The target is a RanBP2-type domain-containing protein from Fusarium: MIETYDKPPETILFWQCRQRLDTKTKCKYLNNKENMTCNGCKSKRGKGDVALDQYKRKIGVLQKVEGVVEYWEHLEPKDSIQEGGTGV

The starting nanobody, numbered sequentially along its chain: QVQLQESGGGLVQAGGSLRLSCAASGRSDDNYVMAWFRQTPGKEREFVAAIHVGIGQTLYADSVKGRLTISRGNAKNTVSLQMNVLKPDDTAVYYCAAGDGWYVNEFDYWGQGTQVTVSS

The predicted pose of the binder on its target:
Amino acid sequence: MIETYDKPPETILFWQCRQRLDTKTKCKYLNNKENMTCNGCKSKRGKGDVALDQYKRKIGVLQKVEGVVEYWEHLEPKDSIQEGGTGV
Amino acid sequence: QVQLQESGGGLVQAGGSLRLSCAASGRSDDNYVMAWFRQTPGKEREFVAAIHVGIGQTLYADSVKGRLTISRGNAKNTVSLQMNVLKPDDTAVYYCAAGDGWYVNEFDYWGQGTQVTVSS
């Protein structure tokens, strides 16, 4: 079960577009958090796009968009050294 | 299987310049990211700069912005790190890395590192 939230992780600064460009290639353009459209491929931010924080760590994945509402999975950064850590 | 080979490290006086290079082999496309990290003894590895090989988009750590420049090299699948106005604090082992995305913790391939020493 994937828990989702109706907002991106609060520490988001960037997102990487991962929308399909063709049958073999996905976009990988890195966008500032305030851009709702990818500057690389012009797709709206959508399912599969990845959120990054100021340390460029993967902190979330967009799971679905319903109307104007984005539903994000929030991830604990991998380079964090924590035992039994708590996520949001 | 990607293999990375760094070059260009060495000893340089403070205020000087140095150019590092990294060549990637074993990959035929350009839809990936190459990056530089650095590490001093007793500290965690620090992100320095990254570039998407095909697109040319760059990303820098705030601590190096304006002094260090990552660019694509003249040879295919090669990136360079131009280091200007070097400070003793820039002394470190510099690692080249390659990965499928921009995430600092998902670079799968690493070079052996090249030492940069900045003397005062």

Every structure here, and every gain, loss or tie in binding, is computed rather than measured.

## Step 1: N31D and N105D

Problem: The binder's Asn31, in CDR1, hydrogen-bonds through its backbone to the target's Lys28 and packs against it. Asn105, in CDR3, only grazes the target's Arg57, Lys58 and Lys78. Do N31D and N105D make a tighter or a looser binder?

Solution: Much looser, by prediction, with no reliable pose. Acids near basic residues look sensible, so the contacts offer no explanation, and neither swap can be singled out. The starting design stays.

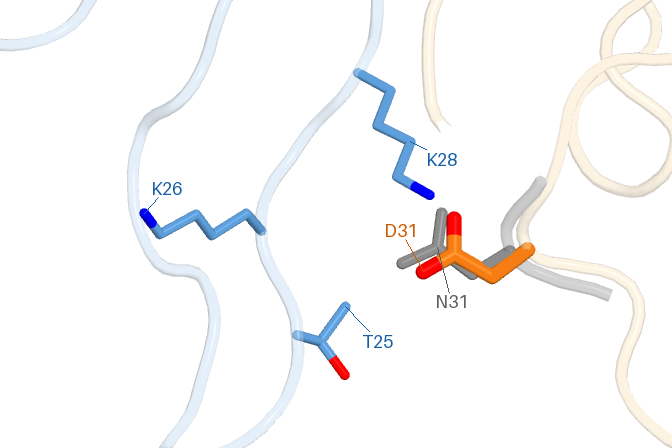
N31D near the target's Lys26 and Lys28, with the old side chain gray, the new one orange and target residues blue. Only one of the repeated predictions is pictured each time, with dashes for its possible hydrogen bonds; a bond that most other predictions lack is treated as absent in the text.

## Step 2: D100E and N105L

Problem: In CDR3, Asp100 holds the target's Lys28 with a salt bridge and a backbone hydrogen bond, while Asn105 skims the surface. Is D100E with N105L an upgrade or a downgrade?

Solution: A predicted downgrade, again without a dependable pose. Glutamate keeps the charge, so leucine may be the poorer fit among basic neighbors, though the pair cannot settle that.

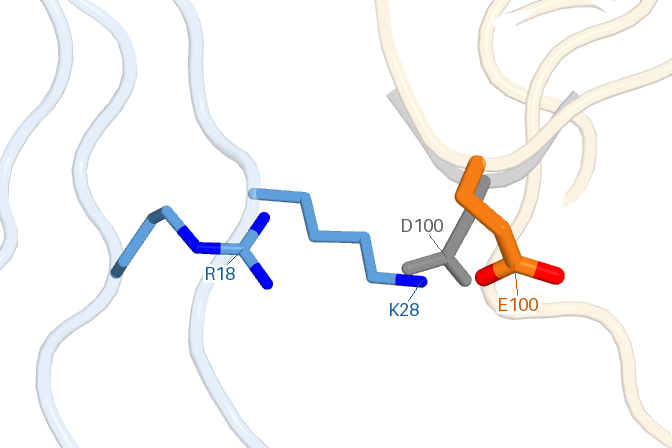
D100E laid onto the earlier pose, with the target's Arg18 and Lys28.

## Step 3: D100E and G101D

Problem: Next to Asp100 and its bridge to the target's Lys28, the binder's Gly101 hardly reaches the target's Gln16. What do D100E and G101D do to the interaction?

Solution: They tighten it greatly in the model, giving a new best design so far. Glu100 keeps both bonds to Lys28. Asp101 packs against and hydrogen-bonds to Gln16, and forms a salt bridge with the target's Arg18. The binder's His52 and Glu106 now lean on the target's Lys28 and Lys78 respectively, while its Tyr103 leaves Gln16. Giving Arg18 an acidic partner is a likely reason for the gain, although the swaps share the credit. Both carry forward.

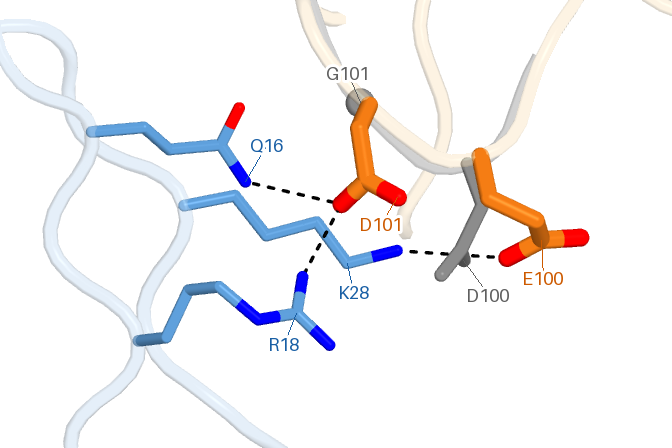
D100E and G101D with the target's Gln16, Arg18 and Lys28.

## Step 4: Q57M and F107H

Problem: Gln57, in CDR2, rests on the target's Tyr29 and Leu30 and hydrogen-bonds to the Leu30 backbone. Phe107, in CDR3, brushes the target's Gln82. If the binder carried Q57M and F107H, would binding get stronger?

Solution: No, it is expected to weaken sharply. Met57 keeps the packing but loses the hydrogen bond, and His107 makes no lasting contact. The pose shifts, pulling the binder's Val104 off the target's Lys56 and costing Asp101 its packing on Gln16. The glutamine's bond may help hold the binder in register.

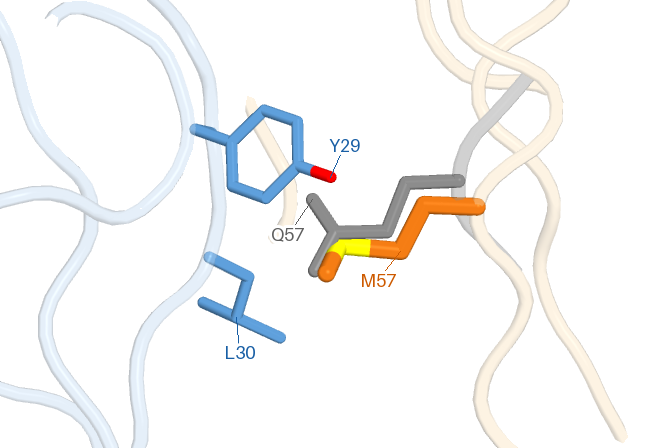
Q57M beside the target's Tyr29 and Leu30.

## Step 5: V104N and N105R

Problem: In the best design so far, CDR3's Val104 packs on the target's Lys56 and shares a backbone-to-backbone hydrogen bond with it. Asn105 now lies against the target's Arg57 and bonds to the backbone of its Lys78. Do V104N and N105R push affinity up or down?

Solution: Far down, according to the prediction. Asn104 retains the backbone bond but not the packing, and Arg105 merely rests on Lys78. The binder's His52 and Glu106 lose their packing too. Valine probably suits the lysine's hydrocarbon stem better, and arginine adds positive charge to an already basic patch.

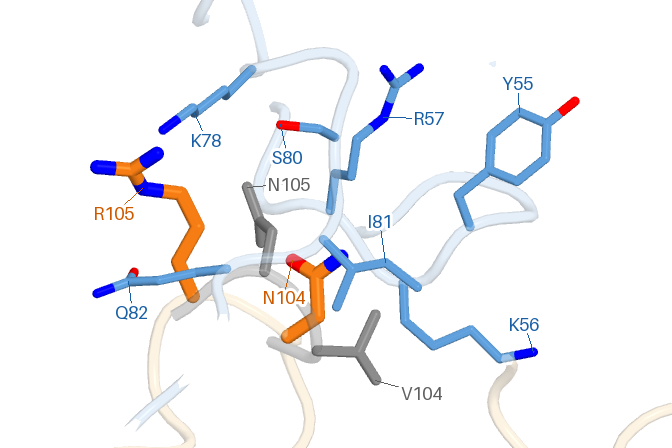
V104N and N105R with the target's Lys56, Arg57 and Lys78.

## Step 6: Q57D and V104D

Problem: The binder's Gln57 sits on the target's Tyr29 and Leu30, and Val104 on its Lys56, each adding a hydrogen bond to the target's backbone. Is the variant with Q57D and V104D tighter or looser?

Solution: It is predicted to be far looser, and no convincing pose emerges. Aspartate may be too short and polar to replace the packing at either site, even beside a lysine.

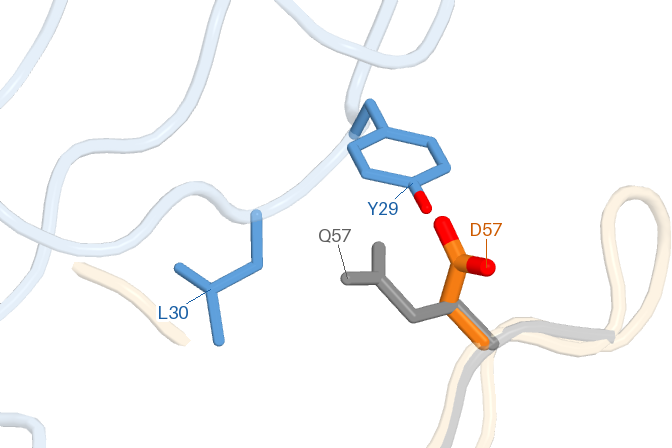
Q57D laid onto the earlier pose, with the target's Tyr29 and Leu30.

## Step 7: L59Q and Y103L

Problem: Leu59, in CDR2, contacts the target's Leu30 and Lys56. Tyr103, in CDR3, covers the target's Val50, Leu52 and Lys58. Are L59Q and Y103L an upgrade or a downgrade?

Solution: A large computed downgrade. Gln59 keeps its packing and even adds a hydrogen bond to Lys56, but Leu103 no longer reaches Val50. The binder's Asp101 loses its hydrogen bond to Gln16, and Asn105 and Glu106 lose packing. Leucine may be too small for this partly hydrophobic patch.

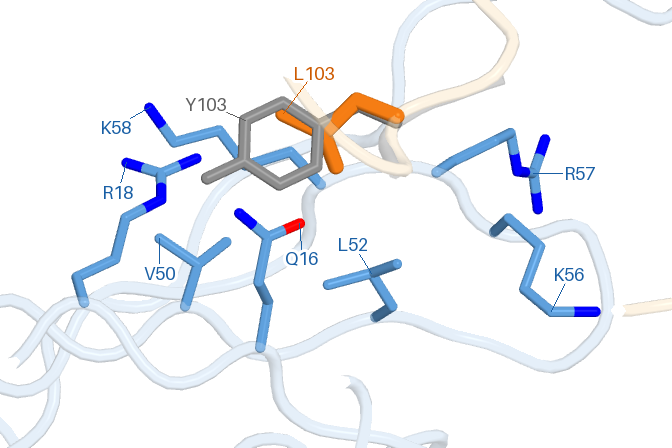
Y103L with the target's Val50, Leu52 and Lys58.

## Step 8: E100K and F107I

Problem: The binder's Glu100 pairs with the target's Lys28, and Phe107 lightly touches the target's Gln82. What happens to the interaction with E100K and F107I?

Solution: It loosens drastically in the model, leaving no trustworthy pose. The likeliest cause is that a salt bridge gives way to repulsion between lysines, though F107I may contribute.

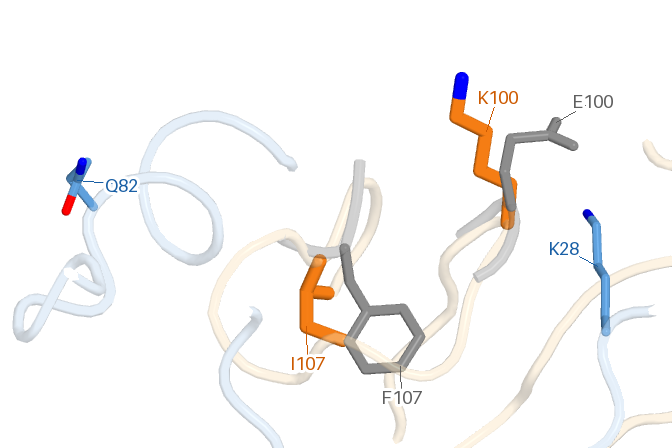
E100K and F107I with the target's Lys28 and Gln82.

## Step 9: Y103D and F107W

Problem: The binder's Tyr103 lies across the target's Val50, Leu52 and Lys58, while Phe107 just reaches its Gln82. Would Y103D and F107W strengthen binding?

Solution: No, predicted binding falls steeply. Asp103 only skims the target's Lys56, Arg57 and Lys58, and Trp107 gains nothing at Gln82. The binder's His52, Asn105 and Glu106 all lose packing. Together with step 7, this suggests that position 103 needs a broad surface more than a complementary charge.

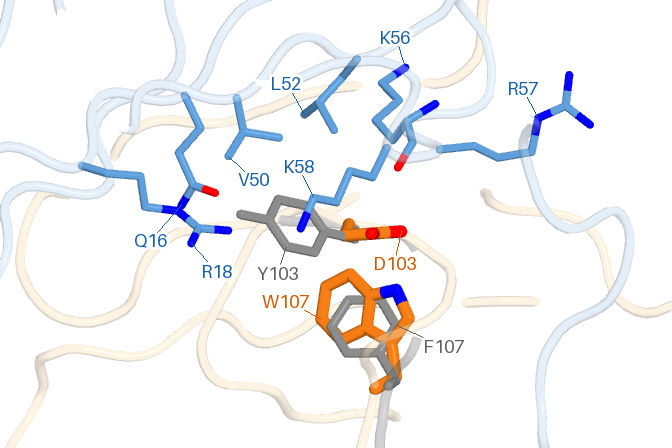
Y103D and F107W, with the target's Val50, Leu52 and Lys58 among the residues shown.

## Step 10: I55L and W102Y

Problem: Ile55, in CDR2, leans on the target's Tyr29. Trp102, in CDR3, packs on the target's Gln16 and Leu30, bonds to Gln16 through its own backbone, and donates a hydrogen bond to the Lys28 backbone. Do I55L and W102Y move affinity up or down?

Solution: Down a long way, in the prediction, with the pose left uncertain. Both swaps look conservative, but tyrosine probably cannot reproduce the shape of the indole ring or the placement of its NH donor.

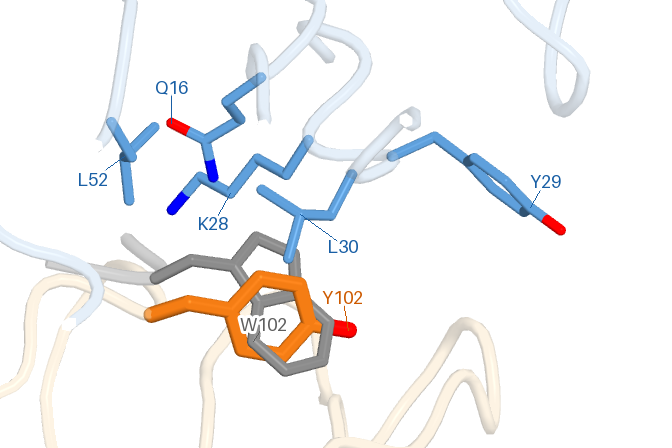
W102Y with the target's Gln16, Lys28 and Leu30.

## Step 11: N31D and Y103W

Problem: The binder's Asn31 packs on and hydrogen-bonds to the target's Lys28, and Tyr103 covers the target's Val50, Leu52 and Lys58. Do N31D and Y103W give a tighter or a looser binder?

Solution: Tighter, by prediction, and both swaps join the best design so far. Asp31 keeps the old contacts and adds a salt bridge to Lys28. Trp103 spans the same patch and extends to the target's Gln16 and Arg57. The binder's Phe47 also settles on the target's Lys56, and Ile55 on Lys28. Added charge pairing and a wider ring could both help. N31D also appeared in step 1, a reminder that a losing pair need not condemn each member.

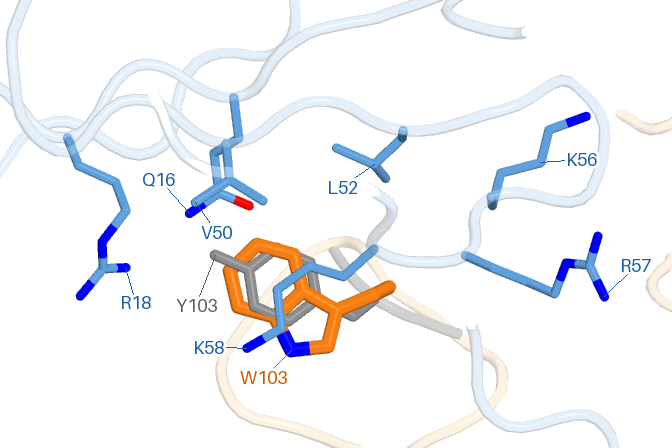
Y103W with the target's Gln16, Val50, Leu52, Arg57 and Lys58.

## Step 12: E100D and W102F

Problem: The binder's Glu100 bridges to the target's Lys28, while Trp102 bonds to that residue's backbone and packs on the target's Gln16 and Leu30. Is E100D with W102F an upgrade or a downgrade?

Solution: A major predicted downgrade, with no credible pose. Aspartate made the same bridge in the starting design, so suspicion falls mainly on phenylalanine, which is smaller than tryptophan and has no side-chain donor.

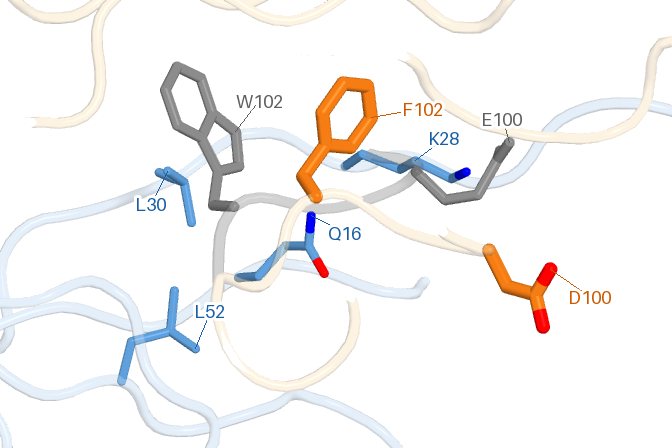
E100D and W102F with the target's Gln16, Lys28 and Leu30.

## Step 13: I55K and Y109T

Problem: The binder's Ile55 now packs on the target's Lys28 and Tyr29, whereas Tyr109, in CDR3, has no consistent target contact. How do I55K and Y109T affect the interaction?

Solution: They are computed to loosen it severely, and the binder finds no settled pose. Lys55 would put positive charge beside Lys28 in place of a hydrophobic contact. Any effect of Y109T is presumably indirect.

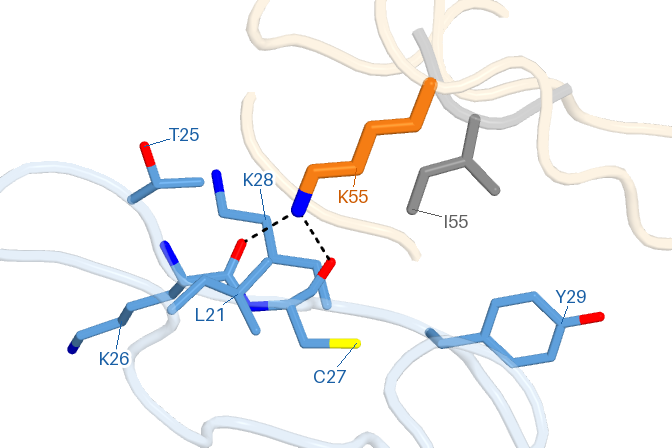
I55K near the target's Lys26, Lys28 and Tyr29.

## Step 14: N105S and D108Q

Problem: The binder's Asn105 packs on the target's Arg57 and bonds to its Lys78 backbone. Asp108, also in CDR3, grazes the target's Gly85. Would binding be stronger with N105S and D108Q?

Solution: No, the model expects it to be much weaker and cannot place the binder reliably. Serine may be too short for the asparagine's contacts, and D108Q removes a negative charge from a loop facing a basic surface.

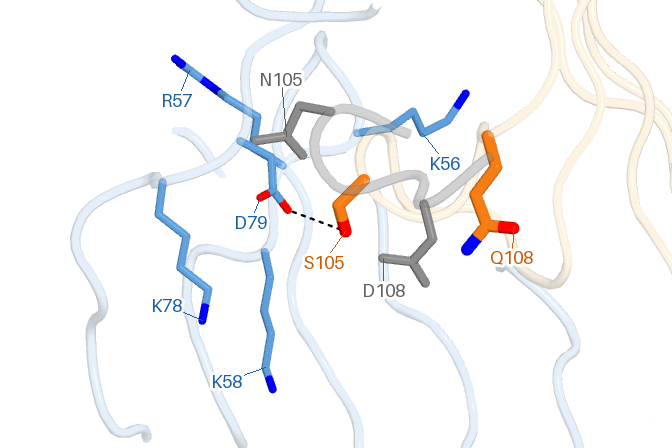
N105S and D108Q with the target's Arg57, Lys58 and Lys78.

## Step 15: W102Y and F107I

Problem: The binder's Trp102 engages the target's Gln16, Lys28 and Leu30, while Phe107 sits at the fringe by its Gln82. Which way do W102Y and F107I push affinity?

Solution: Steeply down, in the prediction, without a dependable pose. Each swap has appeared in another losing pair, so neither is isolated, but the tryptophan's extensive contacts make its loss the likelier cause.

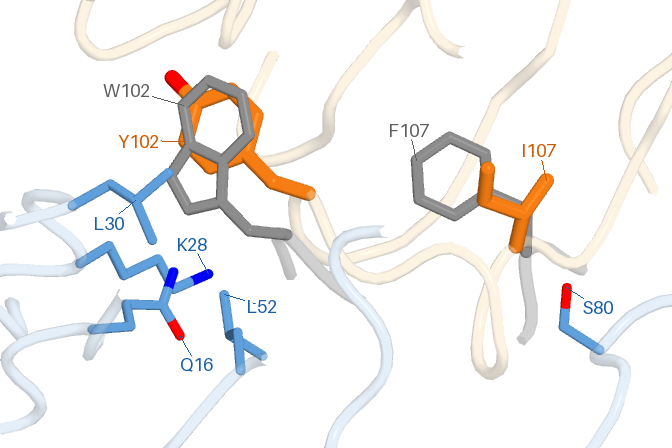
W102Y and F107I with the target's Gln16, Lys28 and Leu30.

## Step 16: E100I and Y109R

Problem: The binder's Glu100 forms a salt bridge and a backbone hydrogen bond with the target's Lys28, and Tyr109 stays largely clear of the target. Is the variant with E100I and Y109R tighter or looser?

Solution: Far looser, as modelled, with no reliable pose. Isoleucine cannot form the bridge, and arginine makes the loop more positive still, which probably suits this surface poorly.

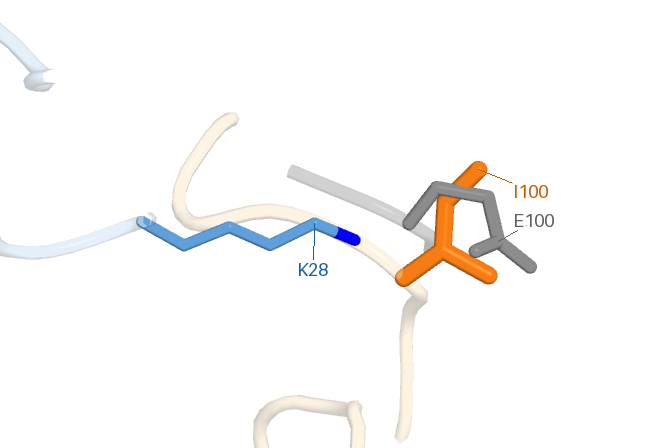
E100I beside the target's Lys28.

## What this target wants

The best design overall comes from step 11 and carries N31D, D100E, G101D and Y103W. It has a confidently modelled interface and is predicted to bind far better than the start.

Its sequence is: QVQLQESGGGLVQAGGSLRLSCAASGRSDDDYVMAWFRQTPGKEREFVAAIHVGIGQTLYADSVKGRLTISRGNAKNTVSLQMNVLKPDDTAVYYCAAGEDWWVNEFDYWGQGTQVTVSS

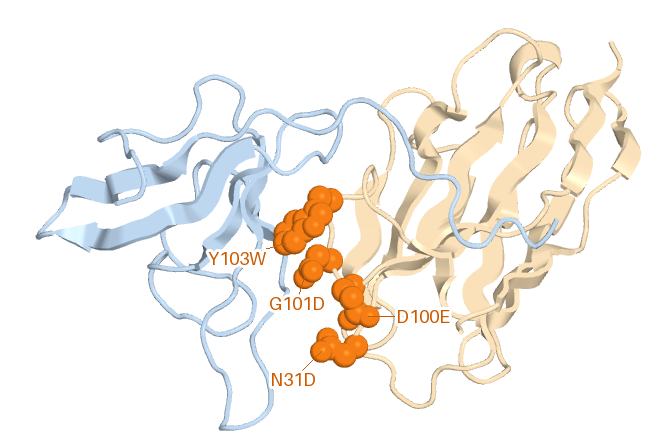
The final complex, with the target pale blue, the binder pale orange, and the side chains changed by N31D, D100E, G101D and Y103W as orange spheres.

The predictions favor acids at binder positions 31, 100 and 101. In the final model all of them pair with the target's Lys28, and Asp101 also engages its Arg18 and Gln16. Next door, the models favor large aromatics: Trp102 against the target's Gln16, Leu30 and Lys28 backbone, and Trp103 across its Val50, Leu52 and Lys58.

Around that core, they favor keeping the binder's Ile55, Leu59 and Val104 for hydrophobic packing, and Gln57 and Asn105 for hydrogen bonds to the target's backbone. The binder's Glu106 bridges to the target's Lys78, and framework residues Phe37 and Trp110 pack on its Ile81, though these binder positions were never varied.

The predictions argue against adding positive charge, losing the acid at 100, shrinking the rings at 102 or 103, and trading packing side chains for aspartate just because a lysine is nearby. Since every step changes a pair of residues, these single-position preferences remain inferences.